Designing an antibody Fv against a DUF2835 family protein

The target is a DUF2835 family protein from Halomonadaceae: MAGESVIVDVVIHRDDWLRVYEGTAWRVWVRARDGRSVVFPARILQPWMEHEGVFGSFMIHYDGEGKFHSVEKIGDVPRDTPPSPIG

The starting Fv, with its heavy (H:) and light (L:) chains each numbered sequentially: VH: EVQLQQSGPELVKPGASVKMSCKASGYTFTSEDMHWVKQKPGQGLEWIGFILPKDGLAKYNEKFKGKATLTSDKSSSTAYMELSSLTSKDSAVYYCARWYPRLPGLDYWGQGTTLTVSS VL: DVLMTQTPLSLPVSLGDQASISCRSSQSLVNSQGNNLLEWYLQKPGQSPKLLIYKASNRFSGVPDRFSGSGSGTDFTLKISRVEAEDLGVYYCFQELNFTGTFGGGTKLEIK

Modelled complex:
């Protein structure tokens, strides 16, 4: 019943986000802080899109079936965080 | 205990395809990434890519895009790699290895599958 | 693409010698949490590779304390304080930062 939560540090520069905006749907690949590989639709981060892209640390909540439930920004992305792959 | 049991050796002709397997036991198959590694005789290790068994999504070394296809079957806890359009350059031992996020690292390896492409 | 350069290619030793193996990456291997995502593996003759070191300096379970890893950023070293016969084989460094893995070319540790 209880879902899982992961903390991800996301850096998506404007040029990469434009490819998301211009395409249908795109996935973000990120290593969570606990080491797990996390893949999610880039569009769930749209509320935090800024002029230069998307930058932040997010808590992603999944339901008990592993489906996306909710996302919240919990802070600024750590210094030197590499760009998150878009694919 | 964690074990990765790979399928047996394959002898195939150039131009064919082959699909090899890696059966996992002793852990929750969908919780950990599965990597694949090539080793030509007498040579080093070459990373092929990995699959996320939970989602069926894979990422590949650019060299192996179009050559290797990674899939998995949750119900049998088995990862698969298919190699297409085989040439003698594909003759090698192929390993599967579990990537454990809490290290992280490839902490358990299969015994390897030997592929011989004979012209 | 991250390139991994490993030296030397061959390292002949006598039993009891100290051995030192170098691995250099073309990019920093530091993640957002400040950890160096660099691993070391040993492949003994006729065997599958085995994990020795993760996060540049942490010994995996069961690895003797004569193995030590060090370094940060782009330069990493594996040291064996007193080589034993069971340590012979080929050593590989590996990185997988950003979902793309790269092995170094390998260093064969062998008897003189």
């Amino acid at each position: 019943m209880a879902g899982e939560s992961v903390i991800v540090d996301v850096v998506i520069h404007r040029d990469d986000w434009l490819r998301v905006y211009e395409g249908t749907a795109w996935r973000v690949w990120v290593r969570a802080r606990d080491g797990r590989s996390v893949v999610f639709p880039a569009r769930i981060l749209q509320p935090w899109m800024e002029h230069e892209g998307v930058f932040g640390s997010f808590m992603i909540h999944y339901d008990g079936e592993g489906k996306f439930h909710s996302v919240e920004k919990i802070g600024d992305v750590p210094r030197d965080t590499p760009p998150s792959p878009i694919g | 205990e964690v074990q990765l049991q790979q399928s047996g050796p394959e002898l195939v002709k150039p131009g064919a395809s082959v699909k090899m397997s890696c059966k996992a036991s002793g852990y929750t198959f969908t919780s950990e990434d599965m990597h694949w590694v090539k080793q030509k005789p007498g040579q080093g290790l070459e990373w092929i890519g990995f699959i996320l068994p939970k989602d069926g999504l894979a990422k590949y070394n650019e060299k192996f895009k179009g050559k290797a296809t990674l899939t998995s079957d949750k119900s049998s806890s088995t990862a698969y790699m298919e190699l297409s359009s085989l040439t003698s350059k594909d003759s090698a031992v192929y390993y599967c290895a579990r990537w454990y996020p809490r290290l992280p690292g490839l902490d358990y390896w299969g015994q390897g599958t030997t592929l011989t492409v004979s012209s | 693409d991250v390139l991994m350069t490993q030296t030397p290619l061959s390292l002949p030793v006598s039993l009891g010698d100290q051995a030192s193996i170098s691995c250099r990456s073309s990019q920093s291997l530091v993640n957002s949490q400040g950890n160096n995502l660099l691993e070391w593996y040993l492949q003994k003759p006729g065997q599958s590779p085995k994990l020795l070191i993760y996060k540049a300096s942490n010994r995996f379970s069961g690895v003797p304390d004569r193995f030590s890893g060090s370094g940060s950023g782009t330069d990493f070293t594996l040291k064996i304080s007193r080589v034993e016969a069971e340590d012979l084989g080929v050593y590989y460094c590996f990185q997988e930062l950003n979902f793309t893995g790269t092995f170094g070319g390998g260093t064969k540790l062998e008897i003189k």

All structures and outcomes here are computed predictions, not experimental measurements.

Problem: Does L:N98R bring about stronger binding than that of the starting design?

Solution: Yes, stronger binding is predicted, and this mutant becomes the current lead. In CDR-L3, L:Asn98 only grazes target Pro83 and Pro85. The longer arginine lies against target Pro82 and Pro83 and hydrogen bonds to the Pro83 backbone, while L:Glu96 gains a salt bridge with target Arg31. Arginine probably suits this loop because prolines offer nonpolar rings to rest on and carbonyls that accept hydrogen bonds.

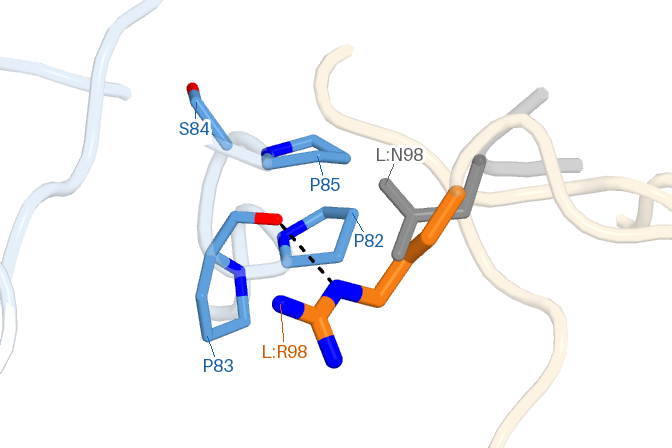
L:N98R beside target Pro82 to Pro85, with the old side chain gray, the new one orange and target residues blue. In every panel, a dashed line is a polar contact in that particular model; the text follows the consensus of the predictions, so the two can differ.

Problem: What is your call on H:L57E: keep, cut, or indifferent?

Solution: Cut; predicted binding worsens. H:Leu57 in CDR-H2 rests on target strand residues Arg27, Trp29 and Val39. Glutamate retains these contacts and adds a salt bridge with Arg27. Although other contacts also appear, L:Ser32 loses its hydrogen bond and packing with target Asp9, and L:Gln33 leaves target Arg33. These light-chain losses may outweigh the new charge pair.

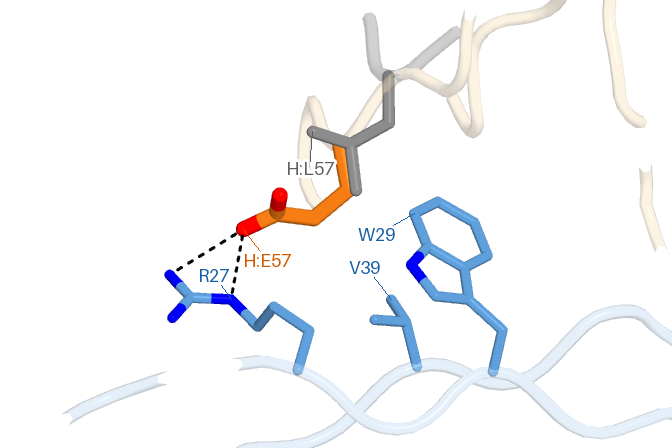
H:L57E with target Arg27, Trp29 and Val39.

Problem: Does H:A58S improve complementarity at the interface with the target?

Solution: No, modelled binding is about the same, so alanine stays. This CDR-H2 position only brushes target Trp29 with either side chain, and the added hydroxyl finds no partner on the target.

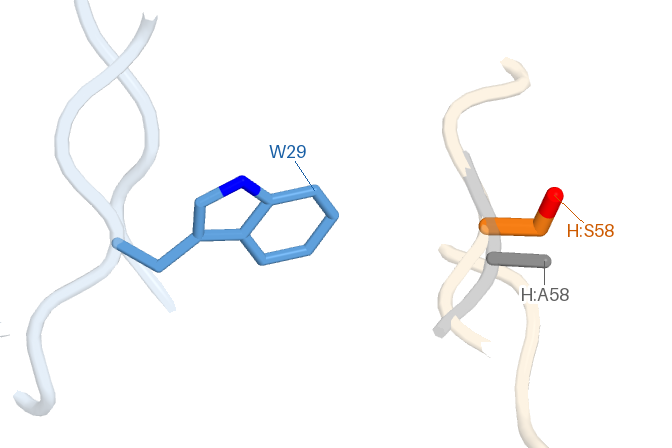
H:A58S near target Trp29.

Problem: Does H:L52I/H:P101R/L:E96D make this Fv a better binder?

Solution: Yes, it is predicted to, and all three substitutions join L:N98R in the current lead. In CDR-H2, H:Leu52 contacts target Trp29, whereas the beta-branched isoleucine meets target Ser37. In CDR-H3, H:Arg101 lies against target Gly35 and Arg36, as the proline does. In CDR-L3, the shorter L:Asp96 preserves the salt bridge with target Arg31.

Some changes look unfavorable: H:Arg101 and H:Lys54 now sit near the like charge of target Arg36, H:Asp33 loses its salt bridge with target Arg31, and H:Leu57 leaves target Trp29. The contacts do not readily explain the gain, and no single substitution can take the credit.

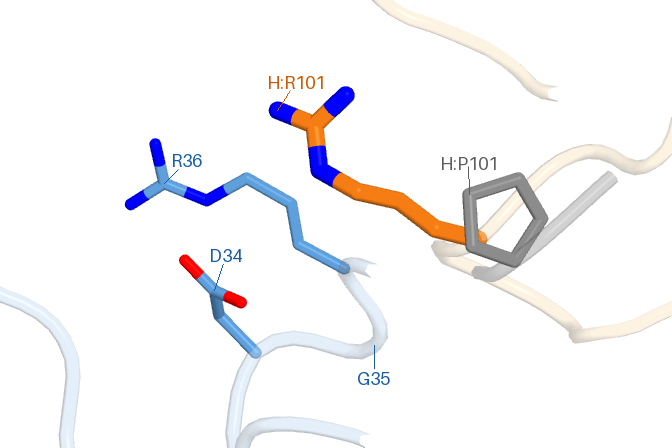
H:P101R with target Asp34, Gly35 and Arg36.

Problem: Does H:E32Q/H:L57E/L:L37V bring about stronger binding than that of the current lead?

Solution: No; predicted binding roughly matches the current lead, which stands. H:Glu32 in CDR-H1 and L:Leu37 in CDR-L1 have no lasting contact with the target, nor do their replacements. H:Glu57 trades packing against target Arg27 for a salt bridge, keeps target Val39 and reaches target Trp29. H:Arg101 also gains a salt bridge and a backbone hydrogen bond with target Asp34. The cost of stripping water from these charges may cancel their benefit.

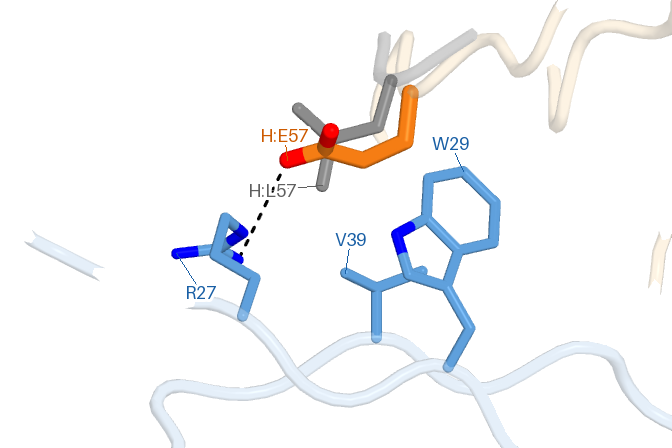
H:L57E among target Arg27, Trp29 and Val39.

Problem: Make a call on H:K54Y/H:W99Y/L:Q33L: keep, cut, or indifferent?

Solution: Cut; computed binding worsens greatly, and the mutant cannot be reliably placed on the target. In the current lead, H:Lys54 in CDR-H2 is near target Arg36, H:Trp99 in CDR-H3 grazes target Arg31, and L:Gln33 in CDR-L1 leans on target Arg33. Removing a charge repulsion might seem helpful, but without a dependable structure the damage cannot be traced to any one substitution.

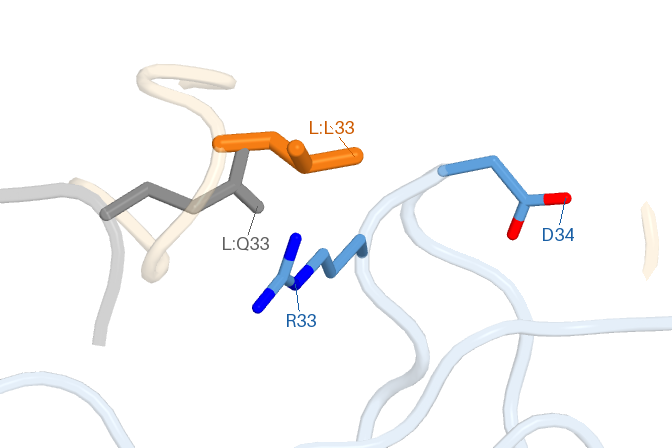
L:Q33L with target Arg33 and Asp34.

Problem: Does H:L57M/L:L97G/L:F99Y improve the fit with the target?

Solution: No, predicted binding is far worse, with no trustworthy bound arrangement. Before the change, H:Leu57 touches target Arg27 and Val39. In CDR-L3, L:Leu97 touches target Pro82, and L:Phe99 nestles among target Trp29, Val30, Arg31, Ser37 and Pro85. Glycine may loosen the loop, or tyrosine's hydroxyl may crowd this niche, though neither effect can be separated from that of the methionine.

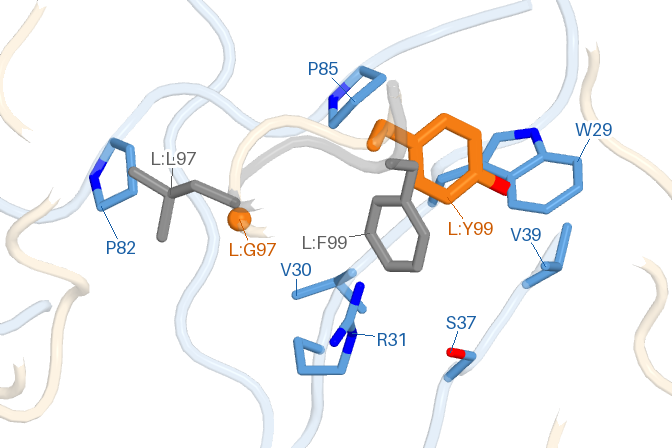
L:F99Y and L:L97G laid onto the earlier design's pose, with target residues including Trp29, Arg31, Pro82 and Pro85.

Problem: Does H:L57E alone make the current lead a better binder?

Solution: No, it is predicted to be little different, and leucine stays. Glutamate again forms a salt bridge with target Arg27, keeps target Val39 and adds target Trp29. This time the CDR-L1 contacts survive, which may explain why a substitution that harms the earlier lead is neutral in this one.

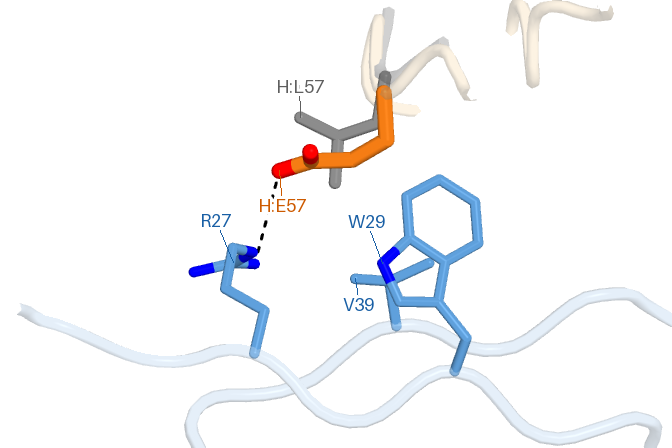
H:L57E beside target Arg27, Trp29 and Val39.

Problem: Does H:I52F bring about stronger binding than that of the current lead?

Solution: No, modelled binding weakens sharply, and no convincing complex emerges. H:Ile52 sits against target Ser37, a small strand residue. Because this substitution comes alone, the loss belongs to it, and a likely reason is that the rigid aromatic ring needs more room than the site offers.

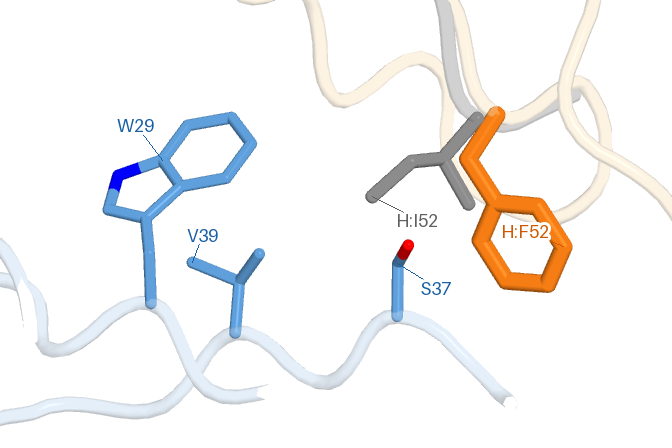
H:I52F laid onto the earlier design's pose, with target Trp29, Ser37 and Val39.

Problem: What is your call on H:D33E/H:A58V/L:F99L: keep, cut, or indifferent?

Solution: Cut; predicted binding falls steeply, and the mutant's position on the target is uncertain. In the current lead, H:Asp33 in CDR-H1 hydrogen bonds to target Ser37, H:Ala58 skims target Trp29, and L:Phe99 fills its niche. A longer acid could misplace the hydrogen bond, and leucine lacks phenylalanine's flat face, but the added bulk of valine could also contribute.

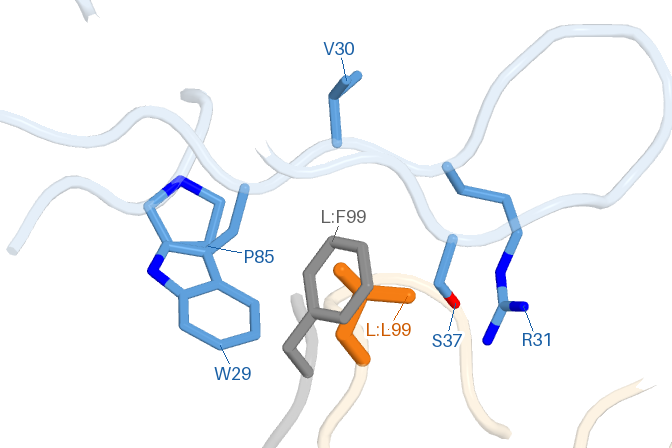
L:F99L with target Trp29, Val30, Arg31, Ser37 and Pro85.

Problem: Does H:I52L/L:N31Q/L:F99I improve complementarity at the interface?

Solution: No, computed binding is much worse. H:Leu52 shifts from target Ser37 back to target Trp29. In CDR-L1, L:Asn31 hardly reaches target Pro82, while glutamine hydrogen bonds to the backbone of target Ala32. L:Ile99 keeps most of phenylalanine's neighbors but loses target Pro85. Elsewhere, L:Ser32 leaves target Thr81 and L:Arg98 no longer rests on target Pro83. A looser hold on this proline-rich loop plausibly outweighs the new hydrogen bonds.

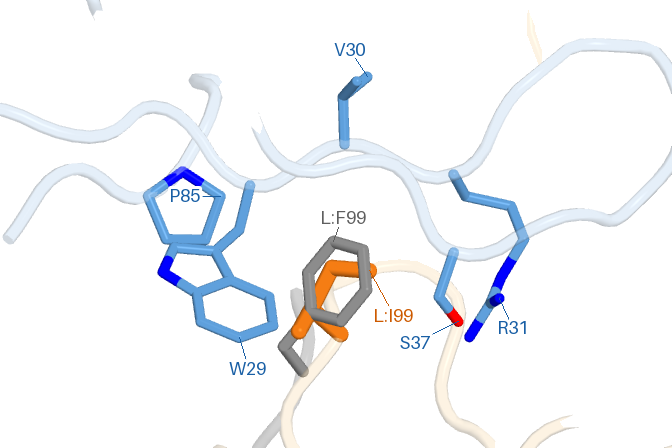
L:F99I with target Trp29, Val30, Arg31, Ser37 and Pro85.

Problem: Does H:D33L make this Fv a better binder?

Solution: No, a far worse one by prediction, with no reliable binding geometry. Leucine is close to aspartate in shape, but its side chain cannot hydrogen bond to target Ser37. It also removes a negative charge facing an arginine-rich surface. This isolated change suggests that polarity matters here.

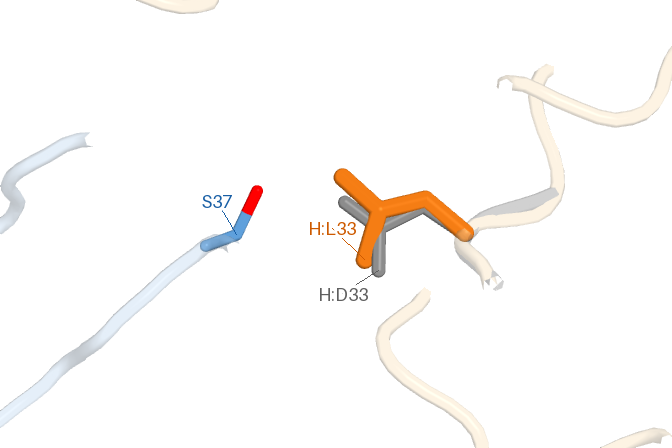
H:D33L laid onto the earlier design's pose, with target Ser37.

Problem: Does L:S32R/L:D96W/L:L97V bring about stronger binding than that of the current lead?

Solution: No, binding is expected to be much weaker, and the complex cannot be modelled with confidence. In the current lead, L:Ser32 in CDR-L1 hydrogen bonds to target Asp9 and touches target Thr81, L:Asp96 pairs with target Arg31, and L:Leu97 meets target Pro82. Tryptophan cannot supply the salt bridge, arginine may be too bulky, and valine has less reach. Any of these could contribute.

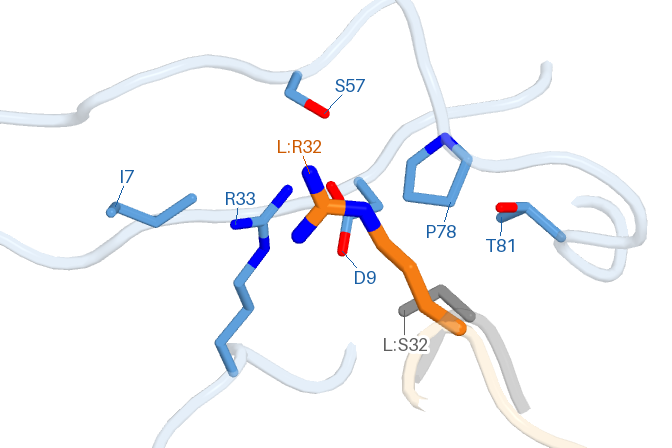
L:S32R laid onto the earlier design's pose, with target residues including Asp9, Arg33, Pro78 and Thr81.

Problem: Make a call on H:W99N/L:S32Y/L:F99G: keep, cut, or indifferent?

Solution: Cut; predicted binding drops heavily, leaving no credible placement. H:Trp99 has only a glancing contact with target Arg31, though it may support the antibody's own loops. Tyrosine puts a large ring where L:Ser32 meets target Asp9, and glycine removes the whole L:Phe99 side chain. Crowding one site while emptying another is a plausible explanation.

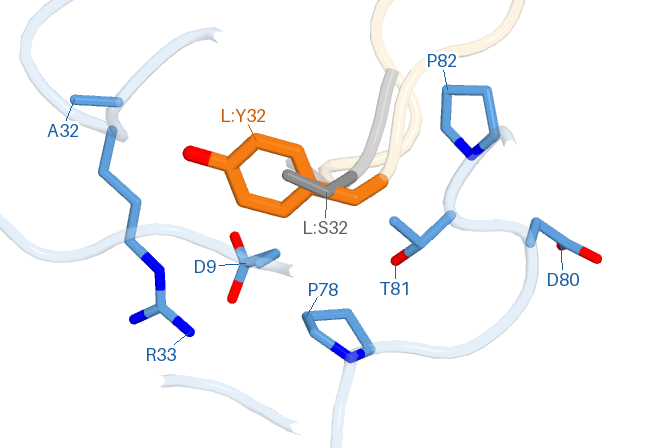
L:S32Y laid onto the earlier design's pose, with target residues including Asp9, Arg33, Thr81 and Pro82.

Problem: Does H:L57Q/H:K59W/L:S32Q improve the fit with the target?

Solution: No, modelled binding is far worse, although the local contacts look sound. H:Gln57 keeps target Arg27 and Val39 and adds target Trp29. In CDR-H2, H:Trp59 retains lysine's contact with that tryptophan and adds target Pro85. L:Gln32 still hydrogen bonds to target Asp9. However, L:Gln33, L:Leu97 and L:Arg98 lose their packing against target Arg33, Pro82 and Pro83, respectively. The larger side chains may nudge the light chain out of position.

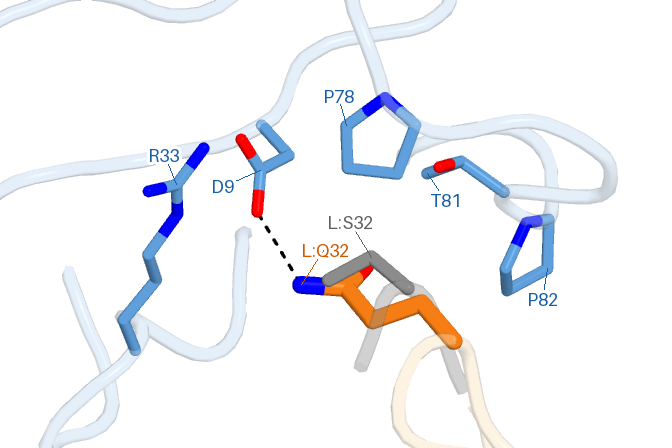
L:S32Q with target Asp9, Arg33, Pro78, Thr81 and Pro82.

Problem: Does H:I52L/L:V30K/L:R98Y make this Fv a better binder?

Solution: No, it is predicted to be a worse one. H:Leu52 again swaps target Ser37 for target Trp29. In CDR-L1, L:Val30 grazes target Asp80 and Pro82, and lysine grazes only the proline. L:Tyr98 keeps target Pro82 but loses target Pro83. H:Asp33 regains its salt bridge with target Arg31, which apparently does not make up for the altered packing.

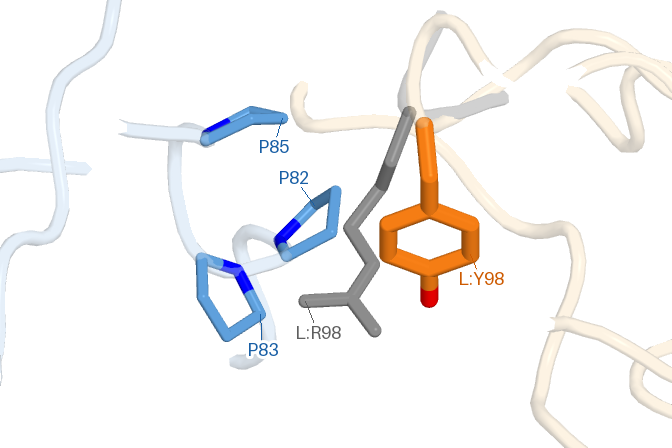
L:R98Y with target Pro82, Pro83 and Pro85.

The best design overall carries H:L52I/H:P101R/L:E96D/L:N98R. It is predicted to bind better than the starting Fv, with moderate confidence in the modelled interface.

Its sequence is: VH: EVQLQQSGPELVKPGASVKMSCKASGYTFTSEDMHWVKQKPGQGLEWIGFIIPKDGLAKYNEKFKGKATLTSDKSSSTAYMELSSLTSKDSAVYYCARWYRRLPGLDYWGQGTTLTVSS VL: DVLMTQTPLSLPVSLGDQASISCRSSQSLVNSQGNNLLEWYLQKPGQSPKLLIYKASNRFSGVPDRFSGSGSGTDFTLKISRVEAEDLGVYYCFQDLRFTGTFGGGTKLEIK

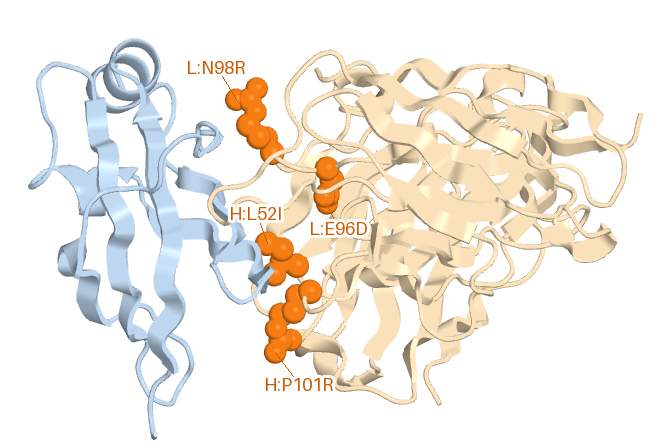
The whole final complex, with the target pale blue, the binder pale orange and side chains that differ from the start as orange spheres.

The predictions favor a binder that covers the target's strands around Trp29, Arg31 and Ser37 while holding its proline-rich loop. On the strands, they favor aspartate at H:33 to hydrogen bond with target Ser37, a compact aliphatic residue such as isoleucine at H:52, and an acid at L:96 facing target Arg31. H:Phe50 and H:Lys59 cover target Trp29. On the loop, they favor arginine at L:98 to reach target Pro82 and Pro83, with L:Leu97 alongside. The aromatic L:Phe99 and the small, polar L:Ser32 also look worth preserving: every mutant that changes either fares far worse, although each carries other substitutions too.

The clearest things to avoid are phenylalanine at H:52 and leucine at H:33, followed by combinations that loosen the light chain's contact with target Pro83. Glutamate at H:57 pairs with target Arg27 but brings no predicted gain, so a new salt bridge appears to count for less than keeping both strands and loop engaged.